# Mutational analysis of a minibinder against the FAD assembly factor SdhE

The surface covered by the binder was a largely helical stretch near the C-terminus of SdhE, an FAD assembly factor from Alphaproteobacteria. It had charged side chains at one end, a hydrophobic patch in the middle and uncharged polar residues at the other end.

Target sequence: MQDRETRIKQLRYRAWRRGFREHDFLMGTFADQHLATASEADLGAFEALLDQADWDVYYWIVGQVPVPDRFQSPVMDRLQALSFTVETIRQTS

Starting sequence of the 93-residue minibinder: SKEEKIKEYLKAAKKAKRQAKQLIEITKNDPELNKLARKMLMFARKAERYAKEENVEIAEFLYNVLKLANIMMLKEAEKDPKLKKKIEKIFSQ

In silico complex, binder last:
């Protein structure tokens, strides 16, 4: 079992390489800001999202598709709020 | 204190939830404002839940997201002064 610091470094690496700019930014920014202090449950929830099809996850985060019950989590709630904040700042600048 | 912050965030979340429901009703004919009002309701419900769970960090984050949403609601309403006045009345209650 790899240690926590190595796991977090790998999750951050994966988060920044989703394949399109908006998703890279949301997942990567979340990872850089929150994973170091995340609970084990939150690390697992984030990893499960990285394992999903990227466009499905992105549409859940931006609110175009309802989030499946199994992916409801504090991680998803924070990602949705981050997405809203980023969009609102972009629109008001 | 943590307890005082939780009480403040819970009160604010309940108020935001009530206001968002009213905003959804008065914006039915404005798709952009209606979408924003629905997002406010979603965030308010989550803020209430996390405040009840005593998760100060997420509750505080969502409280600040709701304040941003209020600002964006008024900015988007500038195109329709009569609707903007109705929105302002809701926010003052």
């Amino acid at each position: 079992m790899q240690d926590r610091e190595t796991r977090i470094k790998q999750l951050r690496y994966r988060a920044w390489r989703r394949g399109f700019r908006e998703h890279d930014f949301l997942m990567g920014t979340f990872a850089d800001q929150h994973l170091a202090t995340a609970s084990e449950a939150d690390l697992g929830a984030f990893e499960a999202l990285l394992d999903q099809a990227d466009w499905d996850v992105y549409y859940w985060i931006v609110g175009q598709v309802p989030v499946p019950d199994r992916f409801q989590s504090p991680v998803m709630d924070r990602l949705q709020a981050l997405s809203f904040t980023v969009e609102t700042i972009r629109q008001t600048s | 204190s943590k307890e005082e912050k939780i009480k403040e965030y819970l009160k604010a979340a309940k108020k935001a939830k009530r206001q968002a429901k009213q905003l959804i009703e008065i914006t039915k004919n404005d798709p952009e404002l209606n979408k924003l009002a629905r997002k406010m309701l979603m965030f308010a419900r989550k803020a209430e839940r996390y405040a009840k769970e005593e998760n100060v960090e997420i509750a505080e984050f969502l409280y600040n997201v709701l304040k941003l949403a209020n600002i964006m609601m008024l900015k988007e309403a500038e195109k329709d002064p009569k609707l903007k006045k109705k929105i302002e009345k809701i926010f003052s209650q």

Binder helices 2 and 3 lay across this surface, from target Asp77 and Arg78, past Ala81 and Phe84, to Gln91 and Thr92. Each variant was compared with its parent, the best design at that point. All structures were predicted, and every binding outcome was computed from them rather than measured.

## 1. Ile58Val

The first mutation, Ile58Val, was predicted to leave binding about the same. Ile58, on binder helix 3, only grazed target Pro74 and Arg78, whereas valine rested against Arg78. The smaller branched hydrocarbon apparently served equally well, and the starting design remained the parent.

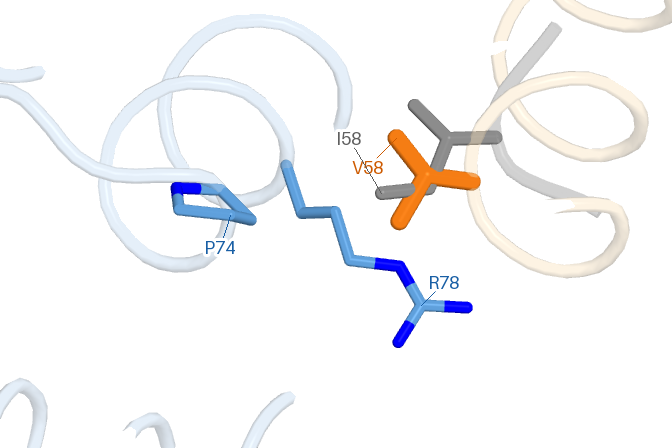
Ile58Val, with the old side chain in gray, the new one in orange, and target Pro74 and Arg78 in blue. Each close-up shows one of several predicted models, with close polar atoms joined by dashes; the text goes by what most predictions agree on, which may be fewer bonds.

## 2. Phe43Ile and Phe61Pro

The variant with Phe43Ile and Phe61Pro was predicted to engage the target less strongly than the parent. Binder Phe43 had lain against target Gln80, Ala81 and Phe84, and binder Phe61 against Ala81. The variant could not be placed reliably on the target and was discarded. Removing the rings may have cost packing, and proline may have distorted helix 3, but these effects were not separated.

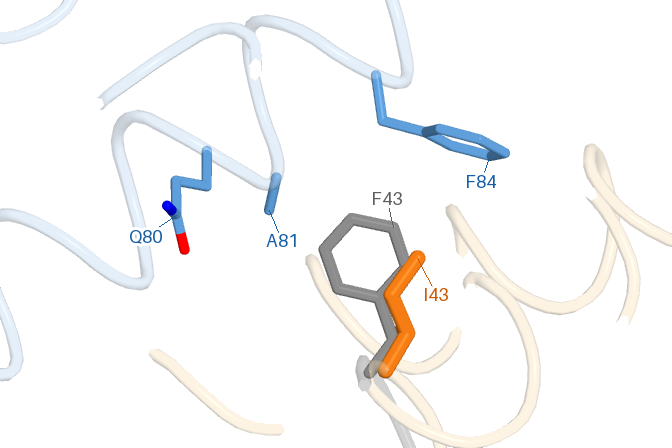
Phe43Ile with target Gln80, Ala81 and Phe84.

## 3. Phe43Tyr

Carrying Phe43Tyr, the binder underperformed the parent in modelled binding. Phenylalanine had fitted against target Gln80, Ala81 and Phe84, while tyrosine gave no dependable complex. Tyrosine adds only a hydroxyl, which suggested that the site lacked either the room or a hydrogen-bond partner for that group. Phe43 was kept.

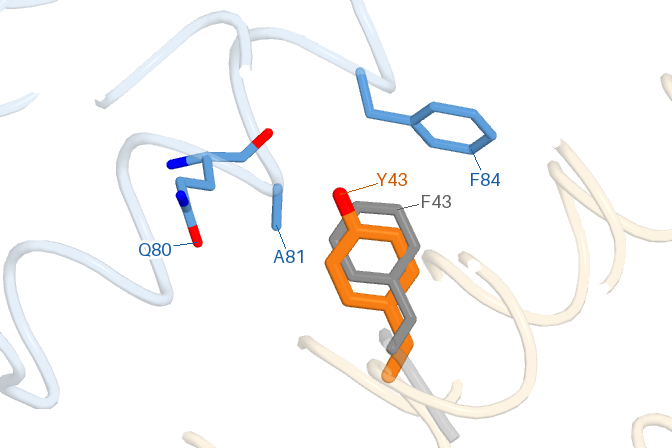
Phe43Tyr beside target Gln80, Ala81 and Phe84.

## 4. Met72Leu and Phe91Leu

For predicted binding, the combination of Met72Leu and Phe91Leu was beneficial. Binder Met72, on helix 3, had contacted target Thr88 and Gln91, and leucine retained the contact with Thr88. Binder position 91, on helix 4, made no persistent contact with the target before or after mutation. The contacts thus did not explain the gain, and neither mutation could be credited alone. Both were carried forward.

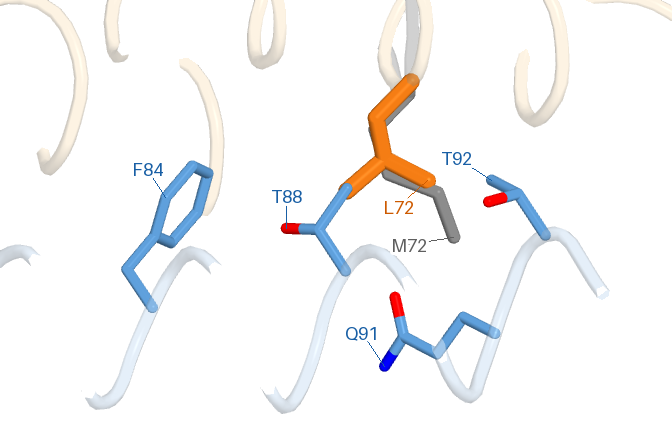
Met72Leu with target Phe84, Thr88, Gln91 and Thr92.

## 5. Phe43Ile

Next came Phe43Ile alone, which was predicted to worsen binding greatly. Without the ring that had met target Gln80, Ala81 and Phe84, the binder had no well-defined placement. Isoleucine is hydrophobic but shorter and branched near the backbone, so the site probably depended on the reach and flat face of phenylalanine. The parent was retained.

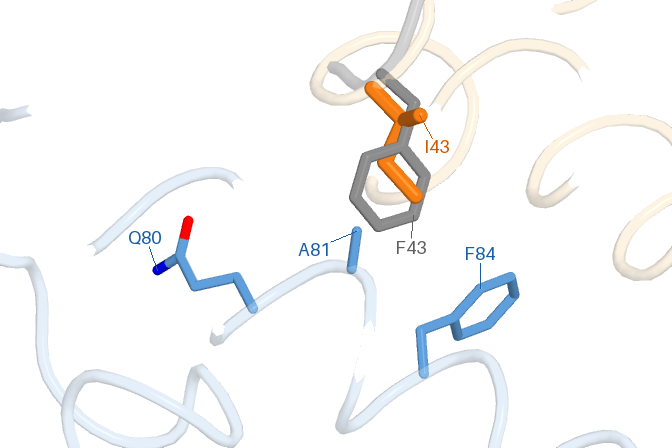
Phe43Ile near target Gln80, Ala81 and Phe84.

## 6. Lys46Arg and Tyr50Leu

The variant with Lys46Arg and Tyr50Leu was expected to engage the target far less strongly than the parent. On binder helix 2, Lys46 had formed a salt bridge with target Asp77 and a hydrogen bond to Gln80. Binder Tyr50 had covered target Pro74 and hydrogen-bonded to Asp77. No reliable complex emerged, and the pair was dropped. Arginine preserves charge with a different geometry, while leucine lacks both ring and hydroxyl, so either could have contributed.

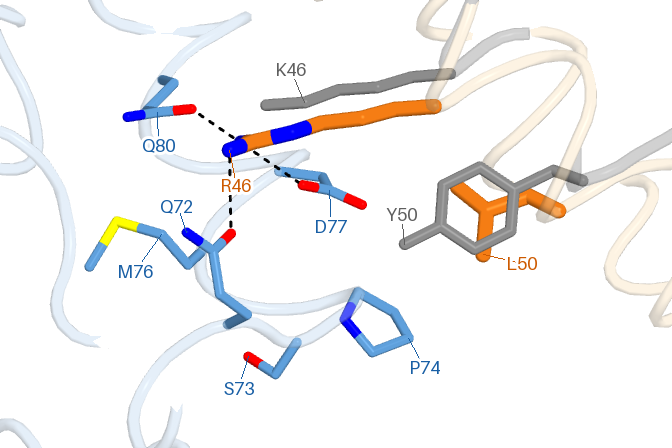
Lys46Arg and Tyr50Leu with target residues including Pro74, Asp77 and Gln80.

## 7. Lys46Gln and Leu72Met

With Lys46Gln and Leu72Met, the binder fell far short of the parent in predicted binding. Glutamine removed a charge that had paired with target Asp77, and the original methionine replaced the leucine lying against target Thr88. The binder's placement became uncertain, and the loss could not be assigned to either mutation. Neither was kept.

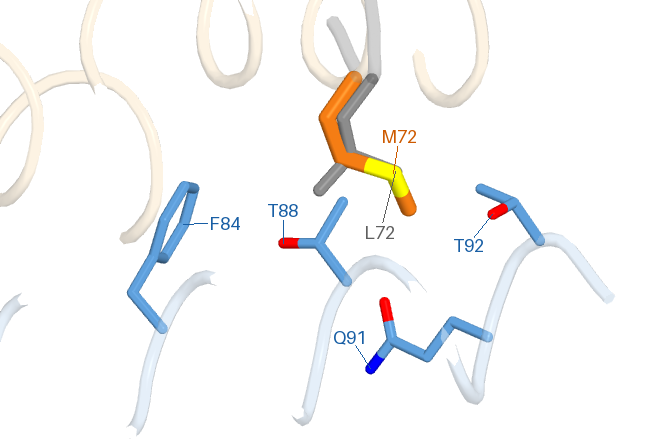
Leu72Met with target Phe84, Thr88, Gln91 and Thr92.

## 8. Glu76Leu

As far as computed binding went, Glu76Leu was highly beneficial. Both side chains at this helix 3 position only brushed target Gln91, so direct contacts did not account for the gain. Leucine favors helices and carries no charge, and it may have steadied the binder at the edge of the interface. This variant became the parent.

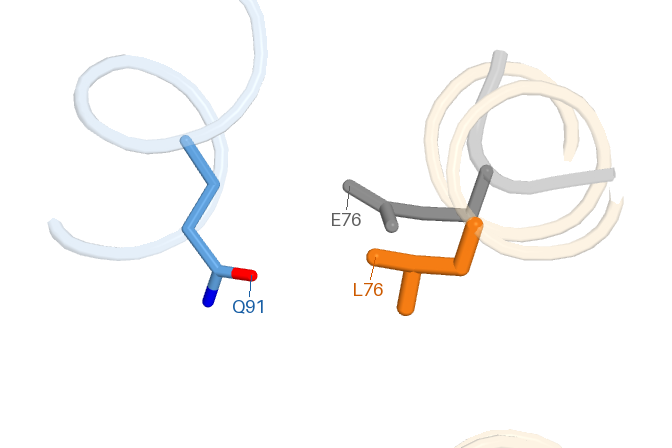
Glu76Leu beside target Gln91.

## 9. Tyr50Val

The mutation Tyr50Val was predicted to weaken binding sharply. Binder Tyr50 had rested against target Pro74 and Asp77 and hydrogen-bonded to the latter, whereas the valine variant yielded no trustworthy arrangement. Aromatic rings pack well against proline, and valine probably could not reach as far, nor could its side chain form the hydrogen bond. Tyr50 stayed.

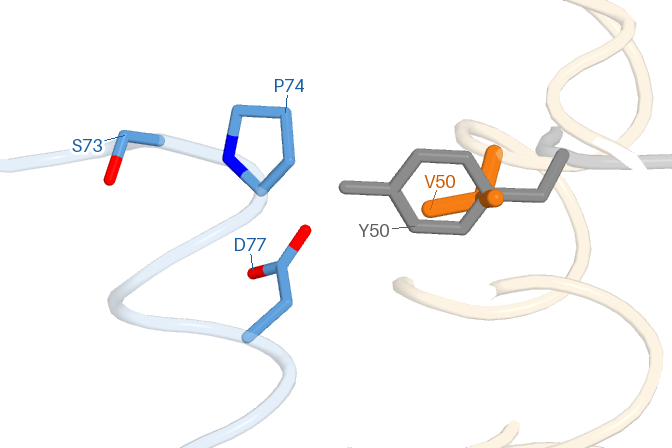
Tyr50Val with target Ser73, Pro74 and Asp77.

## 10. Lys46Trp

The Lys46Trp variant engaged the target about as strongly as the parent in the prediction. Tryptophan gave up the salt bridge to target Asp77 and the hydrogen bond to Gln80 but lay against both residues. Elsewhere, binder Glu57 gained a hydrogen bond to target His34. That bond and the broad indole surface may have offset the losses. The parent was unchanged.

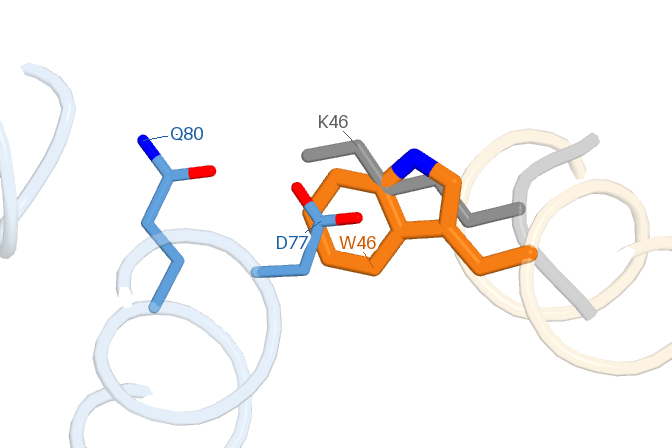
Lys46Trp with target Asp77 and Gln80.

## 11. Lys46Thr

The binder carrying Lys46Thr greatly underperformed the parent in modelled binding. Threonine still touched target Asp77, but the salt bridge and the hydrogen bond to target Gln80 were gone. Unlike tryptophan, this short side chain presumably offered too little surface to compensate, and its branching is also less suited to a helix. It was not adopted.

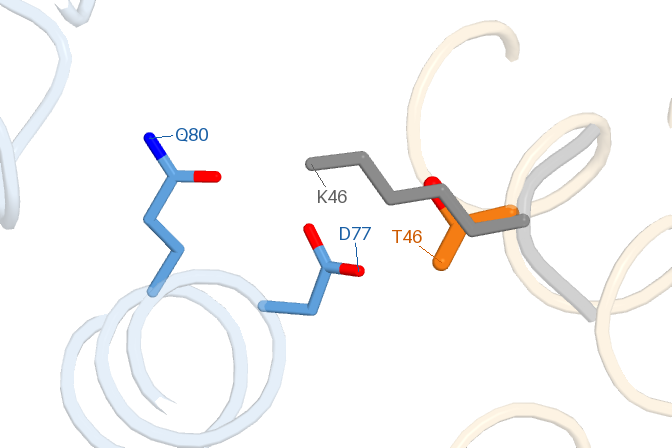
Lys46Thr beside target Asp77 and Gln80.

## 12. Phe61Glu

In terms of predicted binding, Phe61Glu was strongly beneficial. Phenylalanine on binder helix 3 had leaned on target Ala81, whereas glutamate formed a salt bridge with target Arg78. Binder Val65 now contacted Ala81, and binder Lys39 gained a hydrogen bond to the backbone of target Val62. The gain plausibly came from adding a complementary charge while keeping the alanine covered. The mutation was carried forward.

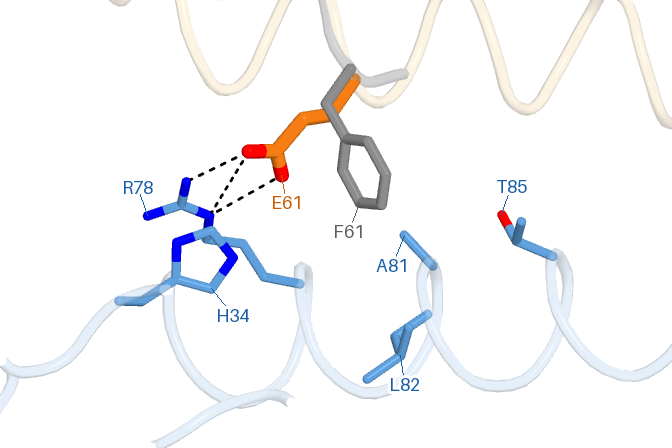
Phe61Glu with target His34, Arg78, Ala81, Leu82 and Thr85.

## 13. Lys75His

The next mutation, Lys75His, was expected to leave binding essentially unchanged. Like lysine, histidine on binder helix 3 hydrogen-bonded to the backbone of target Gln91 and touched Thr92. Packing against Gln91 was lost, as was the contact between binder Leu72 and target Thr92. The preserved hydrogen bond may have mattered more than the positive charge. The parent was kept.

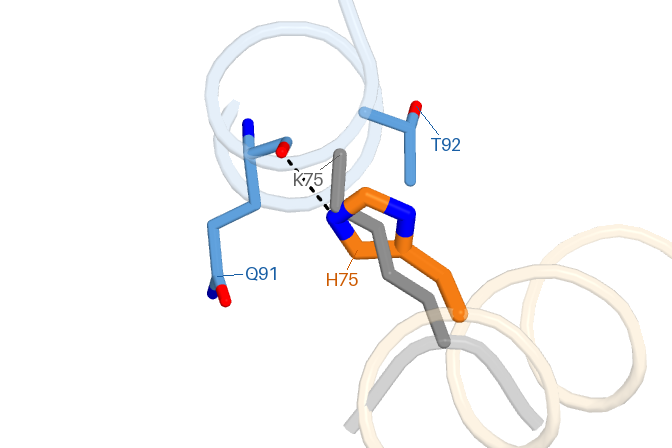
Lys75His with target Gln91 and Thr92.

## 14. Ile58Asp

The Ile58Asp variant was predicted to engage the target far more weakly than the parent. Binder Ile58, which by now sat against target Arg78, gave way to an aspartate that formed a salt bridge with it, and binder Lys75 lost its packing against target Gln91. Binder Glu57 and Glu61 already paired with Arg78, so another carboxylate may have crowded like charges while removing useful nonpolar contact. Ile58 was retained.

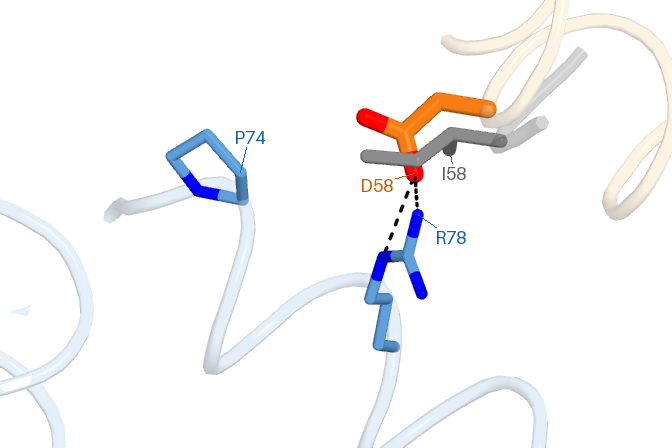
Ile58Asp near target Pro74 and Arg78.

## 15. Ile71Leu

Bearing Ile71Leu, the binder roughly matched the parent in computed binding. Isoleucine on helix 3 had made only glancing contact with target Thr92, and leucine made no lasting contact with the target. Exchanging these isomers at so peripheral a position apparently mattered little, and the mutation was not taken forward.

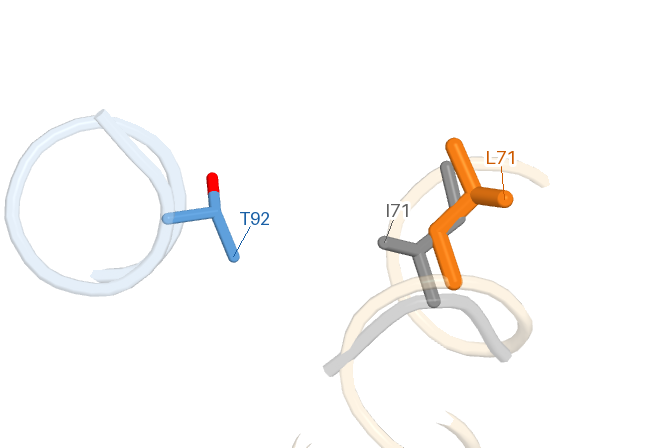
Ile71Leu beside target Thr92.

## 16. Lys46His

For predicted binding, Lys46His was approximately neutral. Histidine stayed against target Asp77, without lysine's salt bridge or its hydrogen bond to target Gln80. Together with the tryptophan result, this suggested that a ring could stand in for lysine. The contacts alone did not explain it, since threonine had touched the same residue and fared far worse in an earlier parent. Lys46 remained.

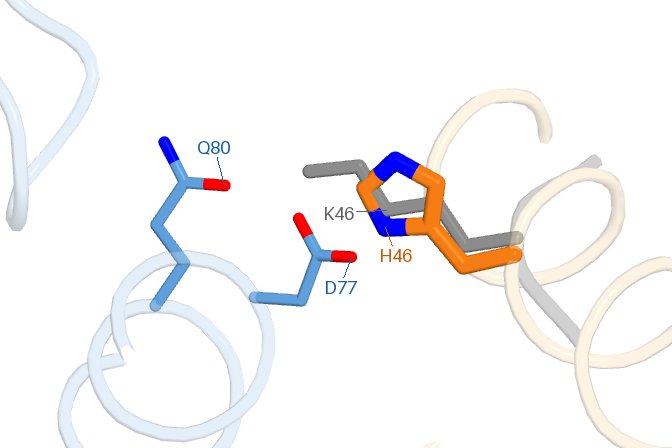
Lys46His with target Asp77 and Gln80.

## 17. Val65Tyr

The mutation Val65Tyr was predicted to worsen binding severely. Valine on binder helix 3 had nestled against target Ala81 and Phe84 in the middle of the interface, and the tyrosine variant could not be positioned with confidence. The much larger side chain probably kept the helices from approaching the target closely. It was discarded.

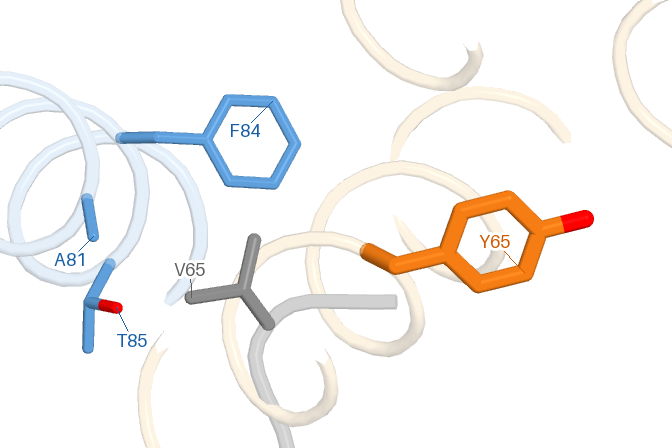
Val65Tyr, with the variant superimposed on the parent's pose, near target Ala81, Phe84 and Thr85.

## 18. Lys46Met and Ile58Ser

The variant with Lys46Met and Ile58Ser was modelled as engaging the target much less strongly than the parent. Methionine touched target Asp77 but lacked lysine's polar interactions, while serine replaced packing against target Arg78 with a hydrogen bond. Binder Tyr50 and Val65 also lost contact with target Pro74 and Ala81, respectively, and binder Glu57 lost its salt bridge to Arg78. This suggested a broader loosening that could not be traced to either mutation alone. Both were dropped.

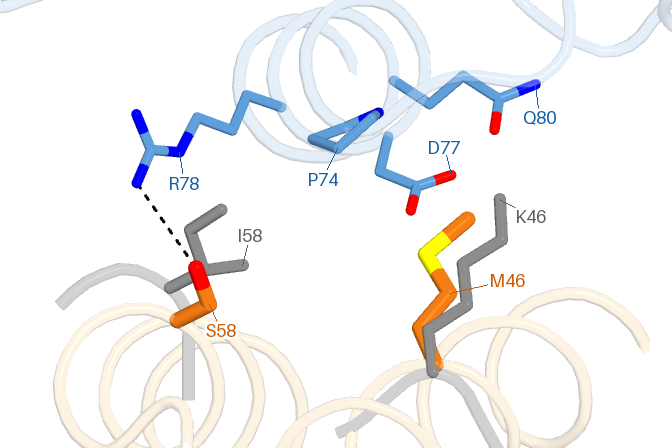
Lys46Met and Ile58Ser with target Pro74, Asp77, Arg78 and Gln80.

## 19. Leu72Phe

With Leu72Phe, the binder was about level with the parent in predicted binding. Both side chains lay against target Thr88, Gln91 and Thr92. Binder Leu68 gained contact with target Thr88, while binder Lys75 ceased packing against target Gln91. This end of the interface seemed to have room for a ring without profiting from it, and Leu72 was kept.

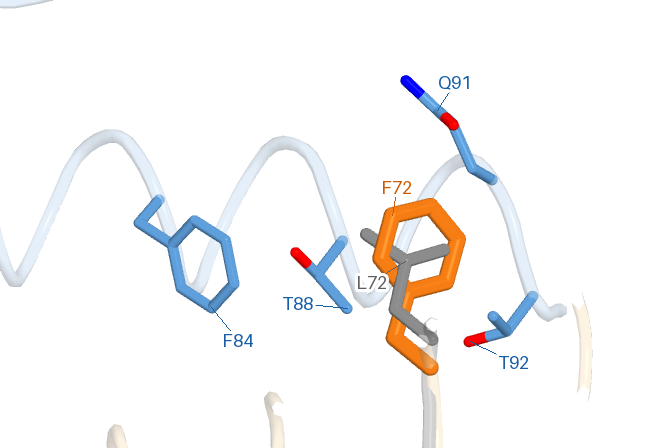
Leu72Phe with target Phe84, Thr88, Gln91 and Thr92.

## Final design and preferences of the target

The best design was variant 12, which carried Phe61Glu, Met72Leu, Glu76Leu and Phe91Leu. Its interface was modelled with confidence, and it was predicted to bind far better than the starting design.

Final sequence: SKEEKIKEYLKAAKKAKRQAKQLIEITKNDPELNKLARKMLMFARKAERYAKEENVEIAEELYNVLKLANILMLKLAEKDPKLKKKIEKILSQ

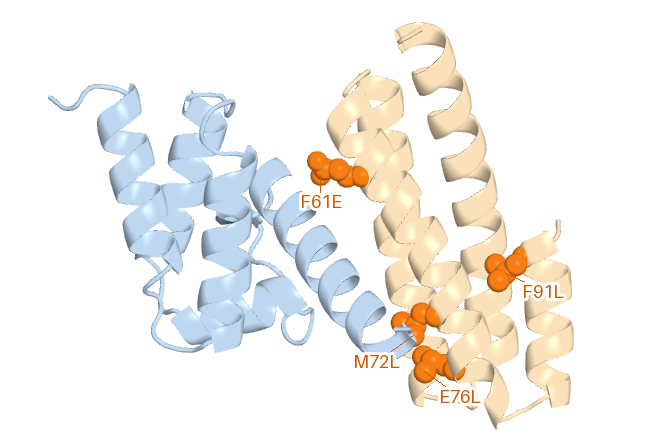
The final complex, with the target in pale blue, the binder in pale orange and side chains that differ from the start as orange spheres.

The predictions favored a closely fitted hydrophobic center over target Ala81 and Phe84, formed by binder Phe43 and the small Val65, with Leu36, Lys39 and Ala69 also meeting Phe84. At the charged end, they favored complementary charge combined with packing. Target Asp77 was served by binder Tyr50, Arg49 and Lys46, the last replaceable by tryptophan or histidine. Target Arg78 was best matched by glutamates at binder positions 57 and 61, beside a branched hydrophobic residue at 58.

The end near target Thr88, Gln91 and Thr92 was more tolerant, accepting leucine or phenylalanine at binder position 72 and a hydrogen-bond donor, lysine or histidine, at 75. Leucine was strongly preferred to glutamate at binder position 76 despite minimal contact. Among single mutations of the binder, the predictions argued against tyrosine or isoleucine at 43, threonine at 46, valine at 50, an additional acid at 58 and a bulky tyrosine at 65.